# Substitutions in a minibinder against tRNA 2-thiouridine synthesizing protein B

The target is tRNA 2-thiouridine synthesizing protein B from Desulfovibrionales.

Target sequence: MLFFVNKPEEKVLERIALVGGDEDKALLLVGDAAVLGTAHWEEKLEDMDVEDIYVAKDAVDARNIELSDNCEVVDYAQMVDLLLGSDEKVVSL

Starting binder sequence: SEEEAMRYMNYILEKFEEYVKKHPGDKEQDLESWELALILLVEKHGKKIGREAVDKAIKIVPQYKNDRERIKKKVLN

All structures and outcomes here are computed predictions that have not been tested by experiment.

## The middle of helix 2

The first trial changes leucine 40 to alanine in the binder's second helix, where Leu40 rests against the target's Phe4, Val30, Tyr76 and Met79. The substitution is predicted to be deleterious. The variant has no reliable placement on the target, probably because a methyl group cannot fill the hydrophobic space that leucine occupies.

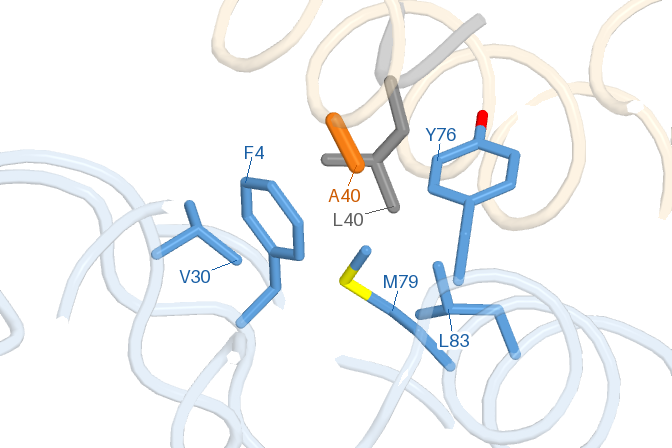
Leucine 40 to alanine, with the old side chain in gray, the new one in orange, and target residues Phe4, Val30, Tyr76 and Met79 in blue. These views use one predicted model apiece and draw its polar contacts as dashes; the text goes by what most predictions agree on, which may be fewer bonds.

One turn away, binder Leu36 touches the target's Phe4, Leu83 and Ser92. Changing leucine 36 to methionine makes predicted binding weaker, and the arrangement of the complex becomes uncertain. Both residues are hydrophobic, so the site may prefer leucine's branched shape to a longer, more flexible chain.

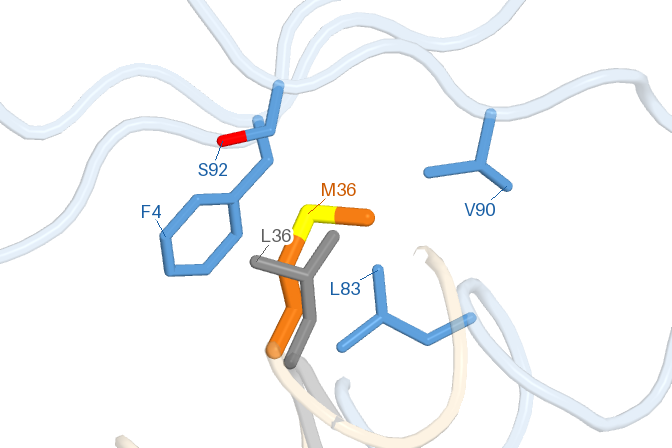
Leucine 36 to methionine, beside target residues Phe4, Leu83, Val90 and Ser92.

The next trial takes alanine 37 to glycine, where the binder's backbone forms a hydrogen bond with target Tyr76. The variant is inferior by the score and cannot be positioned with confidence. Glycine retains the backbone atoms needed for that bond, but its flexibility probably loosens the helix that presents them.

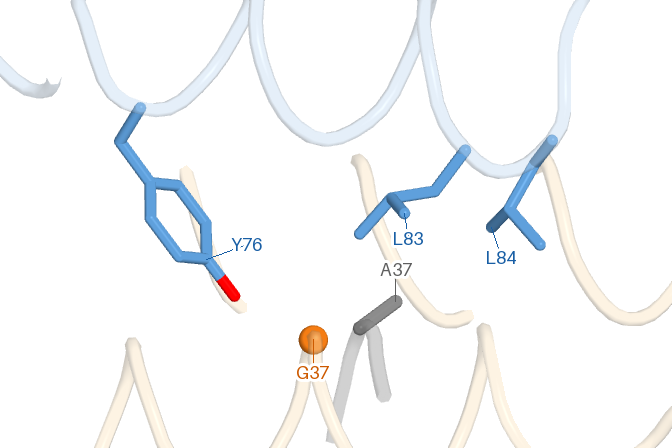
Alanine 37 to glycine, with target residues Tyr76, Leu83 and Leu84.

## The contacts around target Tyr76, Val80 and Leu84

With the starting design still the parent sequence, a trial in helix 1 changes isoleucine 12 to leucine. Binder Ile12 lies against the target's Tyr76 and Val80. The modelled interface improves greatly, and this variant becomes the parent sequence.

Leu12 touches only target Val80. Binder Leu41 trades its backbone hydrogen bond to target Tyr76 for packing against that residue, and binder Glu32 loses its hydrogen bond to the backbone of target Ser92. These contacts hardly explain so large a gain. Isoleucine branches close to the backbone, and removing that branch may favor the helix or let it seat more comfortably.

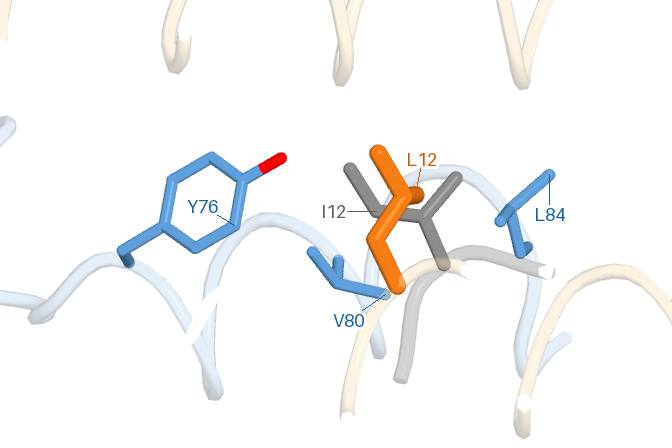
Isoleucine 12 to leucine, near target residues Tyr76, Val80 and Leu84.

Further along helix 1, Lys15 lies across the target's Val80 and Leu84. Changing lysine 15 to arginine is predicted to be neutral, so lysine stays. Arg15 keeps the Val80 contact but not the one with Leu84, suggesting that another long, positive side chain can serve about equally well.

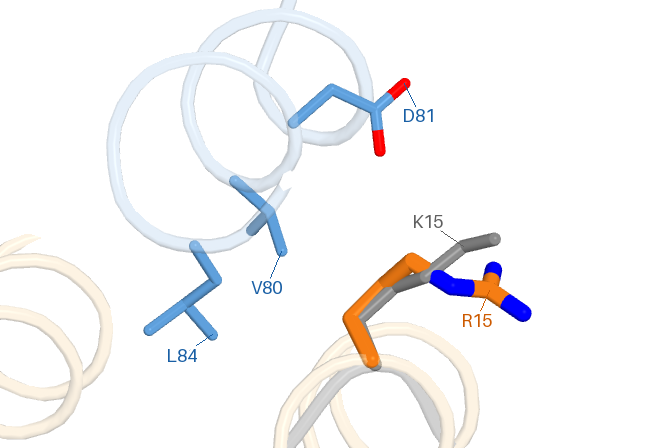
Lysine 15 to arginine, with target residues Val80, Asp81 and Leu84.

In helix 2, leucine 41 to arginine replaces the side chain that now leans on target Tyr76. Predicted binding is much weaker, and no dependable bound arrangement emerges. A long, charged side chain probably fits poorly where a compact nonpolar one meets the aromatic ring.

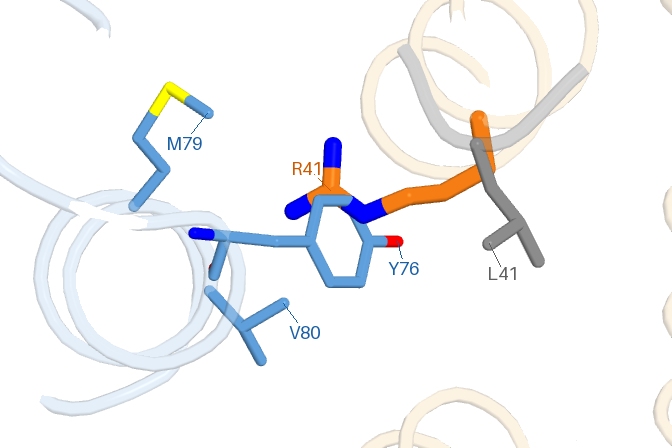
Leucine 41 to arginine, with the variant overlaid on the parent's pose near target residues Tyr76, Met79 and Val80.

Binder Tyr11, in helix 1, contacts the target's Ala77, Val80 and Asp81, and forms a hydrogen bond with that aspartate. The substitution of tyrosine 11 to arginine is predicted to be strongly deleterious. The binder's placement becomes unreliable. Arginine could in principle pair with Asp81, but it apparently cannot replace a ring that both covers nonpolar surface and positions a hydroxyl group.

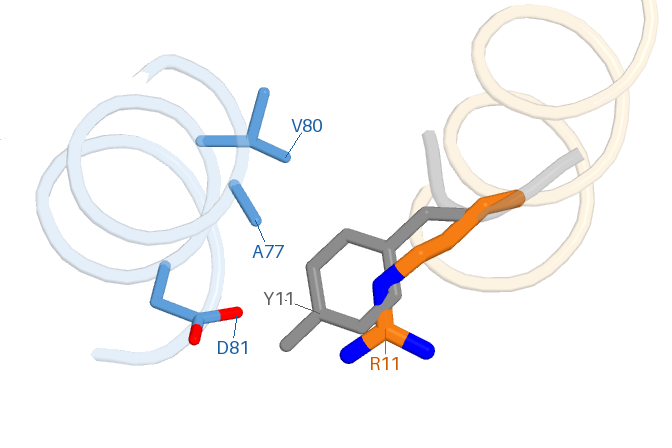
Tyrosine 11 to arginine, beside target residues Ala77, Val80 and Asp81.

The next trial changes serine 33 to leucine in helix 2, where Ser33 forms a hydrogen bond with the backbone of target Leu83. The modelled interface deteriorates sharply, leaving no trustworthy picture of the complex. Leucine's side chain cannot make that bond, and its bulk may also crowd a spot where the two proteins come close.

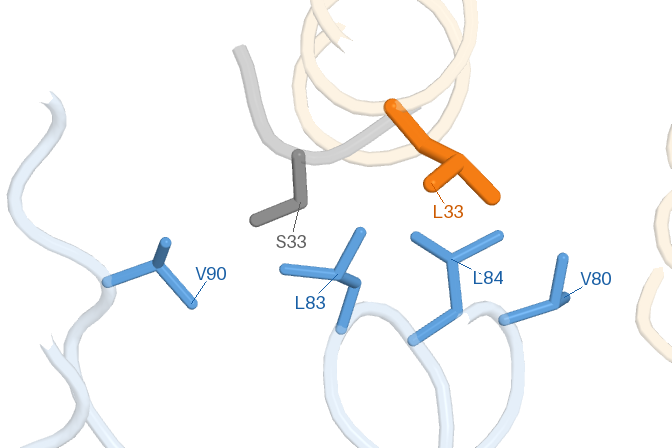
Serine 33 to leucine, with target residues Val80, Leu83, Leu84 and Val90.

Back in helix 1, lysine 15 to methionine removes the charge from the side chain touching target Val80 and Leu84. This variant is predicted to bind much more weakly. Met15 keeps both contacts, while binder Tyr19 loses touch with target Leu84 and binder Ser33 gains packing against target Leu83. Since arginine is tolerated here, positive charge probably matters, perhaps because target Asp81 is nearby.

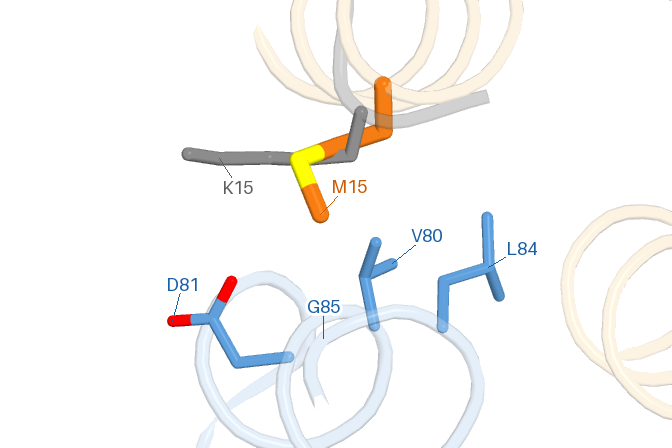
Lysine 15 to methionine, near target residues Val80, Asp81, Leu84 and Gly85.

Changing leucine 12 to lysine puts a charge on another binder residue that rests on target Val80. The result is far inferior by the score, with the binder's position left in doubt. The likely cost is that of drawing a charged amino group out of water and onto a nonpolar surface.

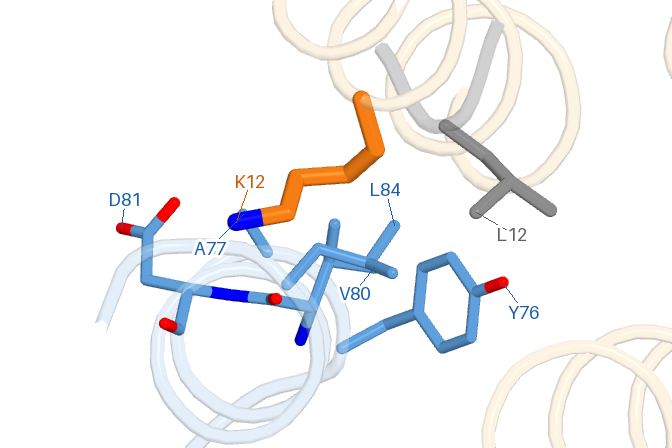
Leucine 12 to lysine, with the variant overlaid on the parent's pose near target residues Tyr76, Val80, Asp81 and Leu84.

The substitution of leucine 41 to tryptophan enlarges the binder side chain that meets target Tyr76. Predicted binding is far weaker. Trp41 still touches Tyr76, binder Phe16 and Ser33 reach target Leu84, and binder Lys44 forms a salt bridge with target Asp58, while binder Tyr11 loses its packing against target Asp81. The contacts do not readily explain the drop. Taken with the arginine result, it suggests that position 41 accommodates large side chains poorly.

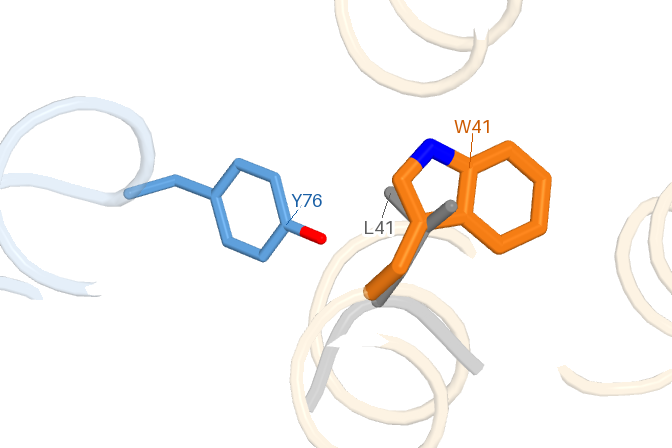
Leucine 41 to tryptophan, beside target Tyr76.

Leucine 40 to alanine is now tried in the parent sequence carrying Leu12, where binder Leu40 still meets the target's Phe4, Val30, Tyr76 and Met79. The modelled interface deteriorates severely. Once more the complex is poorly defined, which supports the idea that this hydrophobic site needs filling in either background.

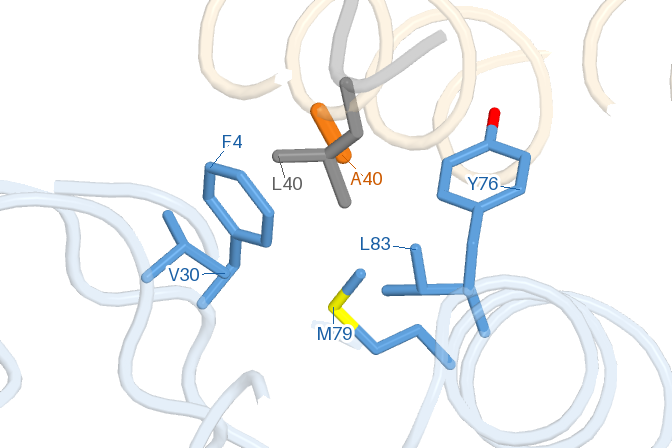
Leucine 40 to alanine, among target residues Phe4, Val30, Tyr76, Met79 and Leu83.

Changing tyrosine 11 to phenylalanine removes the binder hydroxyl that bonds to target Asp81 but preserves the ring lying on target Ala77 and Val80. The substitution is predicted to be deleterious. Phe11 retains the nonpolar contacts and loses Asp81, which instead forms a salt bridge with binder Lys15. The hydroxyl thus appears to contribute something that the new charge pair does not replace.

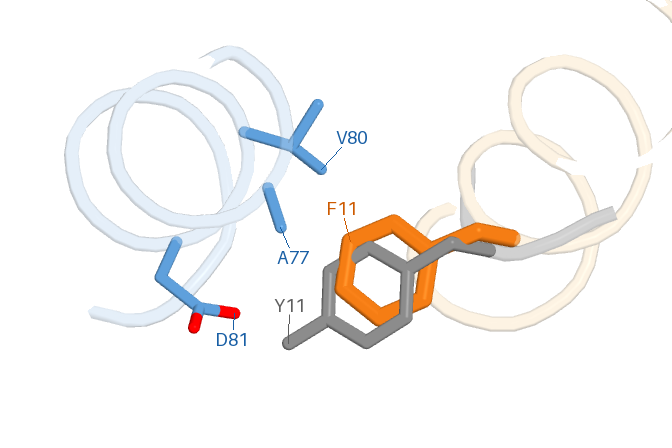
Tyrosine 11 to phenylalanine, with target residues Ala77, Val80 and Asp81.

A turn earlier in helix 1, Tyr8 sits against target Tyr76. With the change of tyrosine 8 to asparagine, the binder is predicted to bind more tightly, and this variant becomes the parent sequence. Asn8 still touches Tyr76, and binder Lys44 gains both packing and a salt bridge with target Asp58. The smaller residue may let the helices settle slightly differently, although the same bridge in the Trp41 variant shows that it does not guarantee a gain.

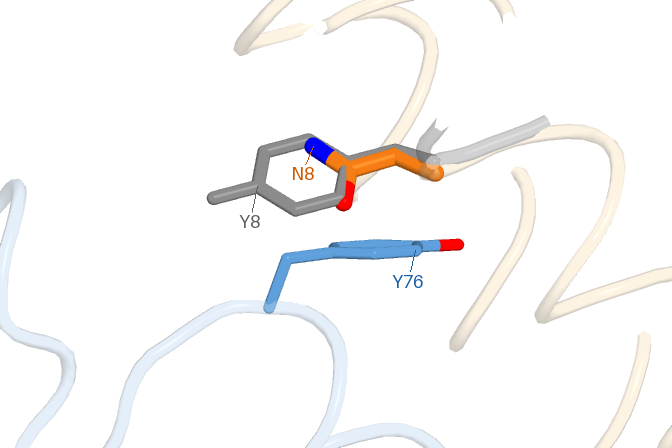
Tyrosine 8 to asparagine, beside target Tyr76.

The next trial, leucine 12 to phenylalanine, makes the binder residue on target Val80 aromatic. Predicted binding is essentially unchanged, and leucine is retained. Phe12 touches target Tyr76 and Leu84 instead of Val80. Binder Gln29 gains a hydrogen bond to the backbone of target Val90, while binder Ser33 and Trp34 meet target Val90 and Leu84, respectively. Position 12 seems to suit hydrophobic residues that lack isoleucine's early branch, and the added contacts bring no evident advantage.

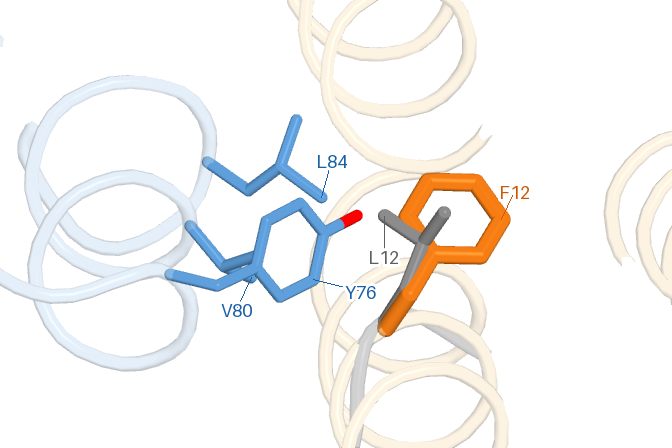
Leucine 12 to phenylalanine, near target residues Tyr76, Val80 and Leu84.

## The early turns of helix 2

Binder Asp30 has no persistent contact with the target. Changing aspartate 30 to alanine is predicted to be beneficial, and the substitution joins Leu12 and Asn8 in the parent sequence. Ala30 only grazes target Leu84, but binder Phe16 and Ser33 now pack against that residue, and binder His23 forms a hydrogen bond with target Asp87. The effect is probably indirect: alanine favors a helix, and removing a charge may help its neighbors close around the nonpolar Leu84.

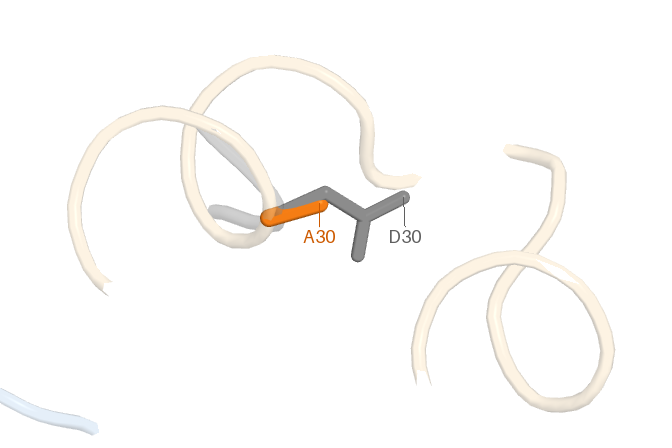
Aspartate 30 to alanine, with no target residue near enough to be drawn.

Nearby, binder Glu32 has no stable target contact in this parent sequence. The substitution of glutamate 32 to leucine is predicted to be neutral and is not carried forward. Leu32 brushes the target's Val90 and Ser92, and binder Ser33 adds packing against target Leu83. Such glancing contact probably buries too little surface to matter.

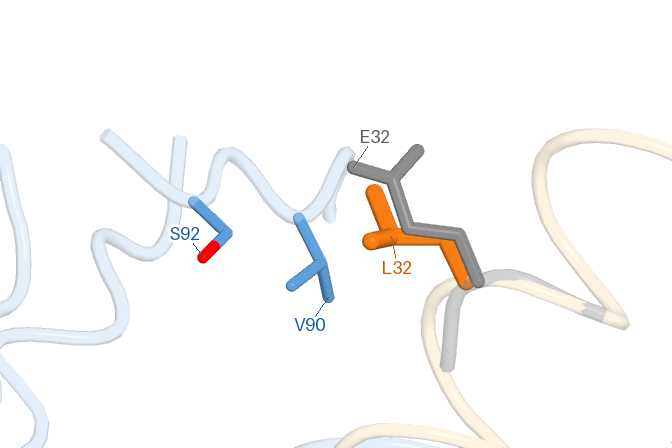
Glutamate 32 to leucine, near target residues Val90 and Ser92.

Leucine 36 to arginine introduces a charge where the binder meets the target's Phe4, Leu83 and Ser92. The variant is predicted to bind far more weakly. The binder adopts a different pose, with Arg36 forming a salt bridge to target Asp81. This probably reflects a largely hydrophobic site rejecting the charge, so that the new bridge comes at the expense of the original fit.

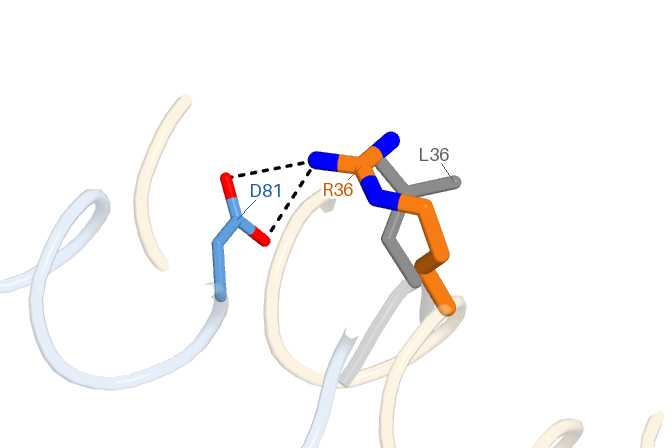
Leucine 36 to arginine, with the parent binder overlaid on the new pose beside target Asp81.

## Helix 1 opposite target Asp81

Changing tyrosine 11 to methionine puts a flexible chain in place of the binder residue that touches target Ala77 and Val80 and bonds to target Asp81. The variant is inferior by the score. Met11 contacts the target's Tyr76, Ala77 and Val80, leaving Asp81 to pair with binder Lys15. Binder Phe16 and Lys44 lose their packing against target Leu84 and Asp58, respectively. As with phenylalanine, nonpolar contact seems to replace only part of what tyrosine supplies.

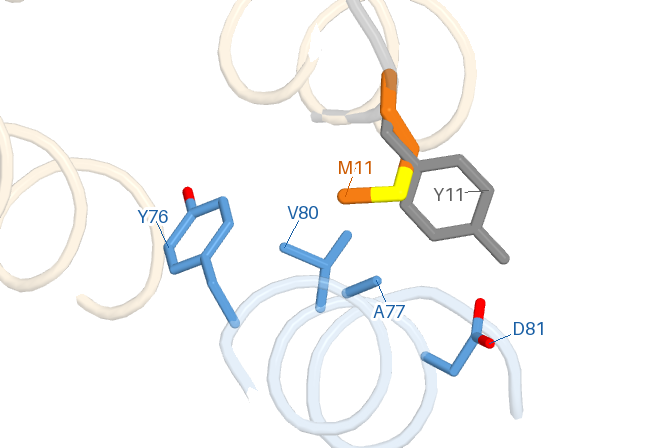
Tyrosine 11 to methionine, with target residues Tyr76, Ala77, Val80 and Asp81.

## The whole interface

The best design combines isoleucine 12 to leucine, tyrosine 8 to asparagine and aspartate 30 to alanine. It is far superior to the starting design by the score, and its interface is predicted with confidence.

Final binder sequence: SEEEAMRNMNYLLEKFEEYVKKHPGDKEQALESWELALILLVEKHGKKIGREAVDKAIKIVPQYKNDRERIKKKVLN

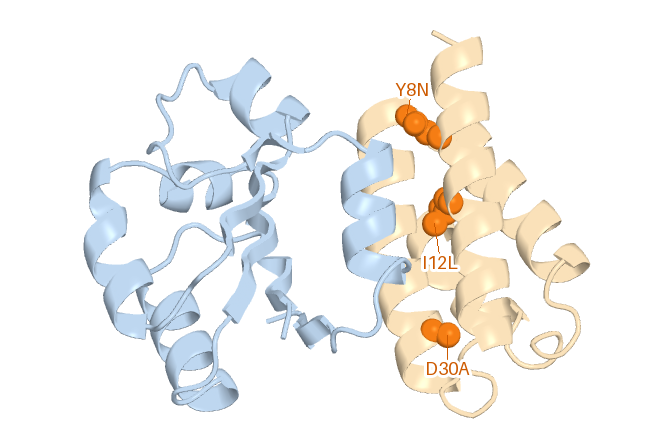
The final complex, with the target in pale blue, the binder in pale orange, and side chains that differ from the start as orange spheres.

The predictions favor a binder that covers the target's hydrophobic surface with closely fitted side chains. On helix 2, that means leucine at position 36 against target Phe4 and Leu83, at 40 against target Phe4, Val30, Tyr76 and Met79, and at 41 against target Tyr76. On helix 1, position 12 does best with leucine or phenylalanine, while position 8 prefers asparagine to tyrosine.

The favored polar features are binder Tyr11 bonding to target Asp81, binder Ser33 bonding to the backbone of target Leu83, and lysine or arginine at binder position 15. Alanine suits binder positions 30 and 37. In the final model, binder Lys22 and His23 also engage target Asp87, and binder Lys44 pairs with target Asp58, though no trial tests these directly.

The predictions disfavor positive charge at binder positions 12, 36 and 41, methionine at 15 or 36, glycine at 37, added bulk at 33 or 41, shortening Leu40 and replacing Tyr11. Across these variants, suitable shape and charge are better guides to predicted binding than extra contacts.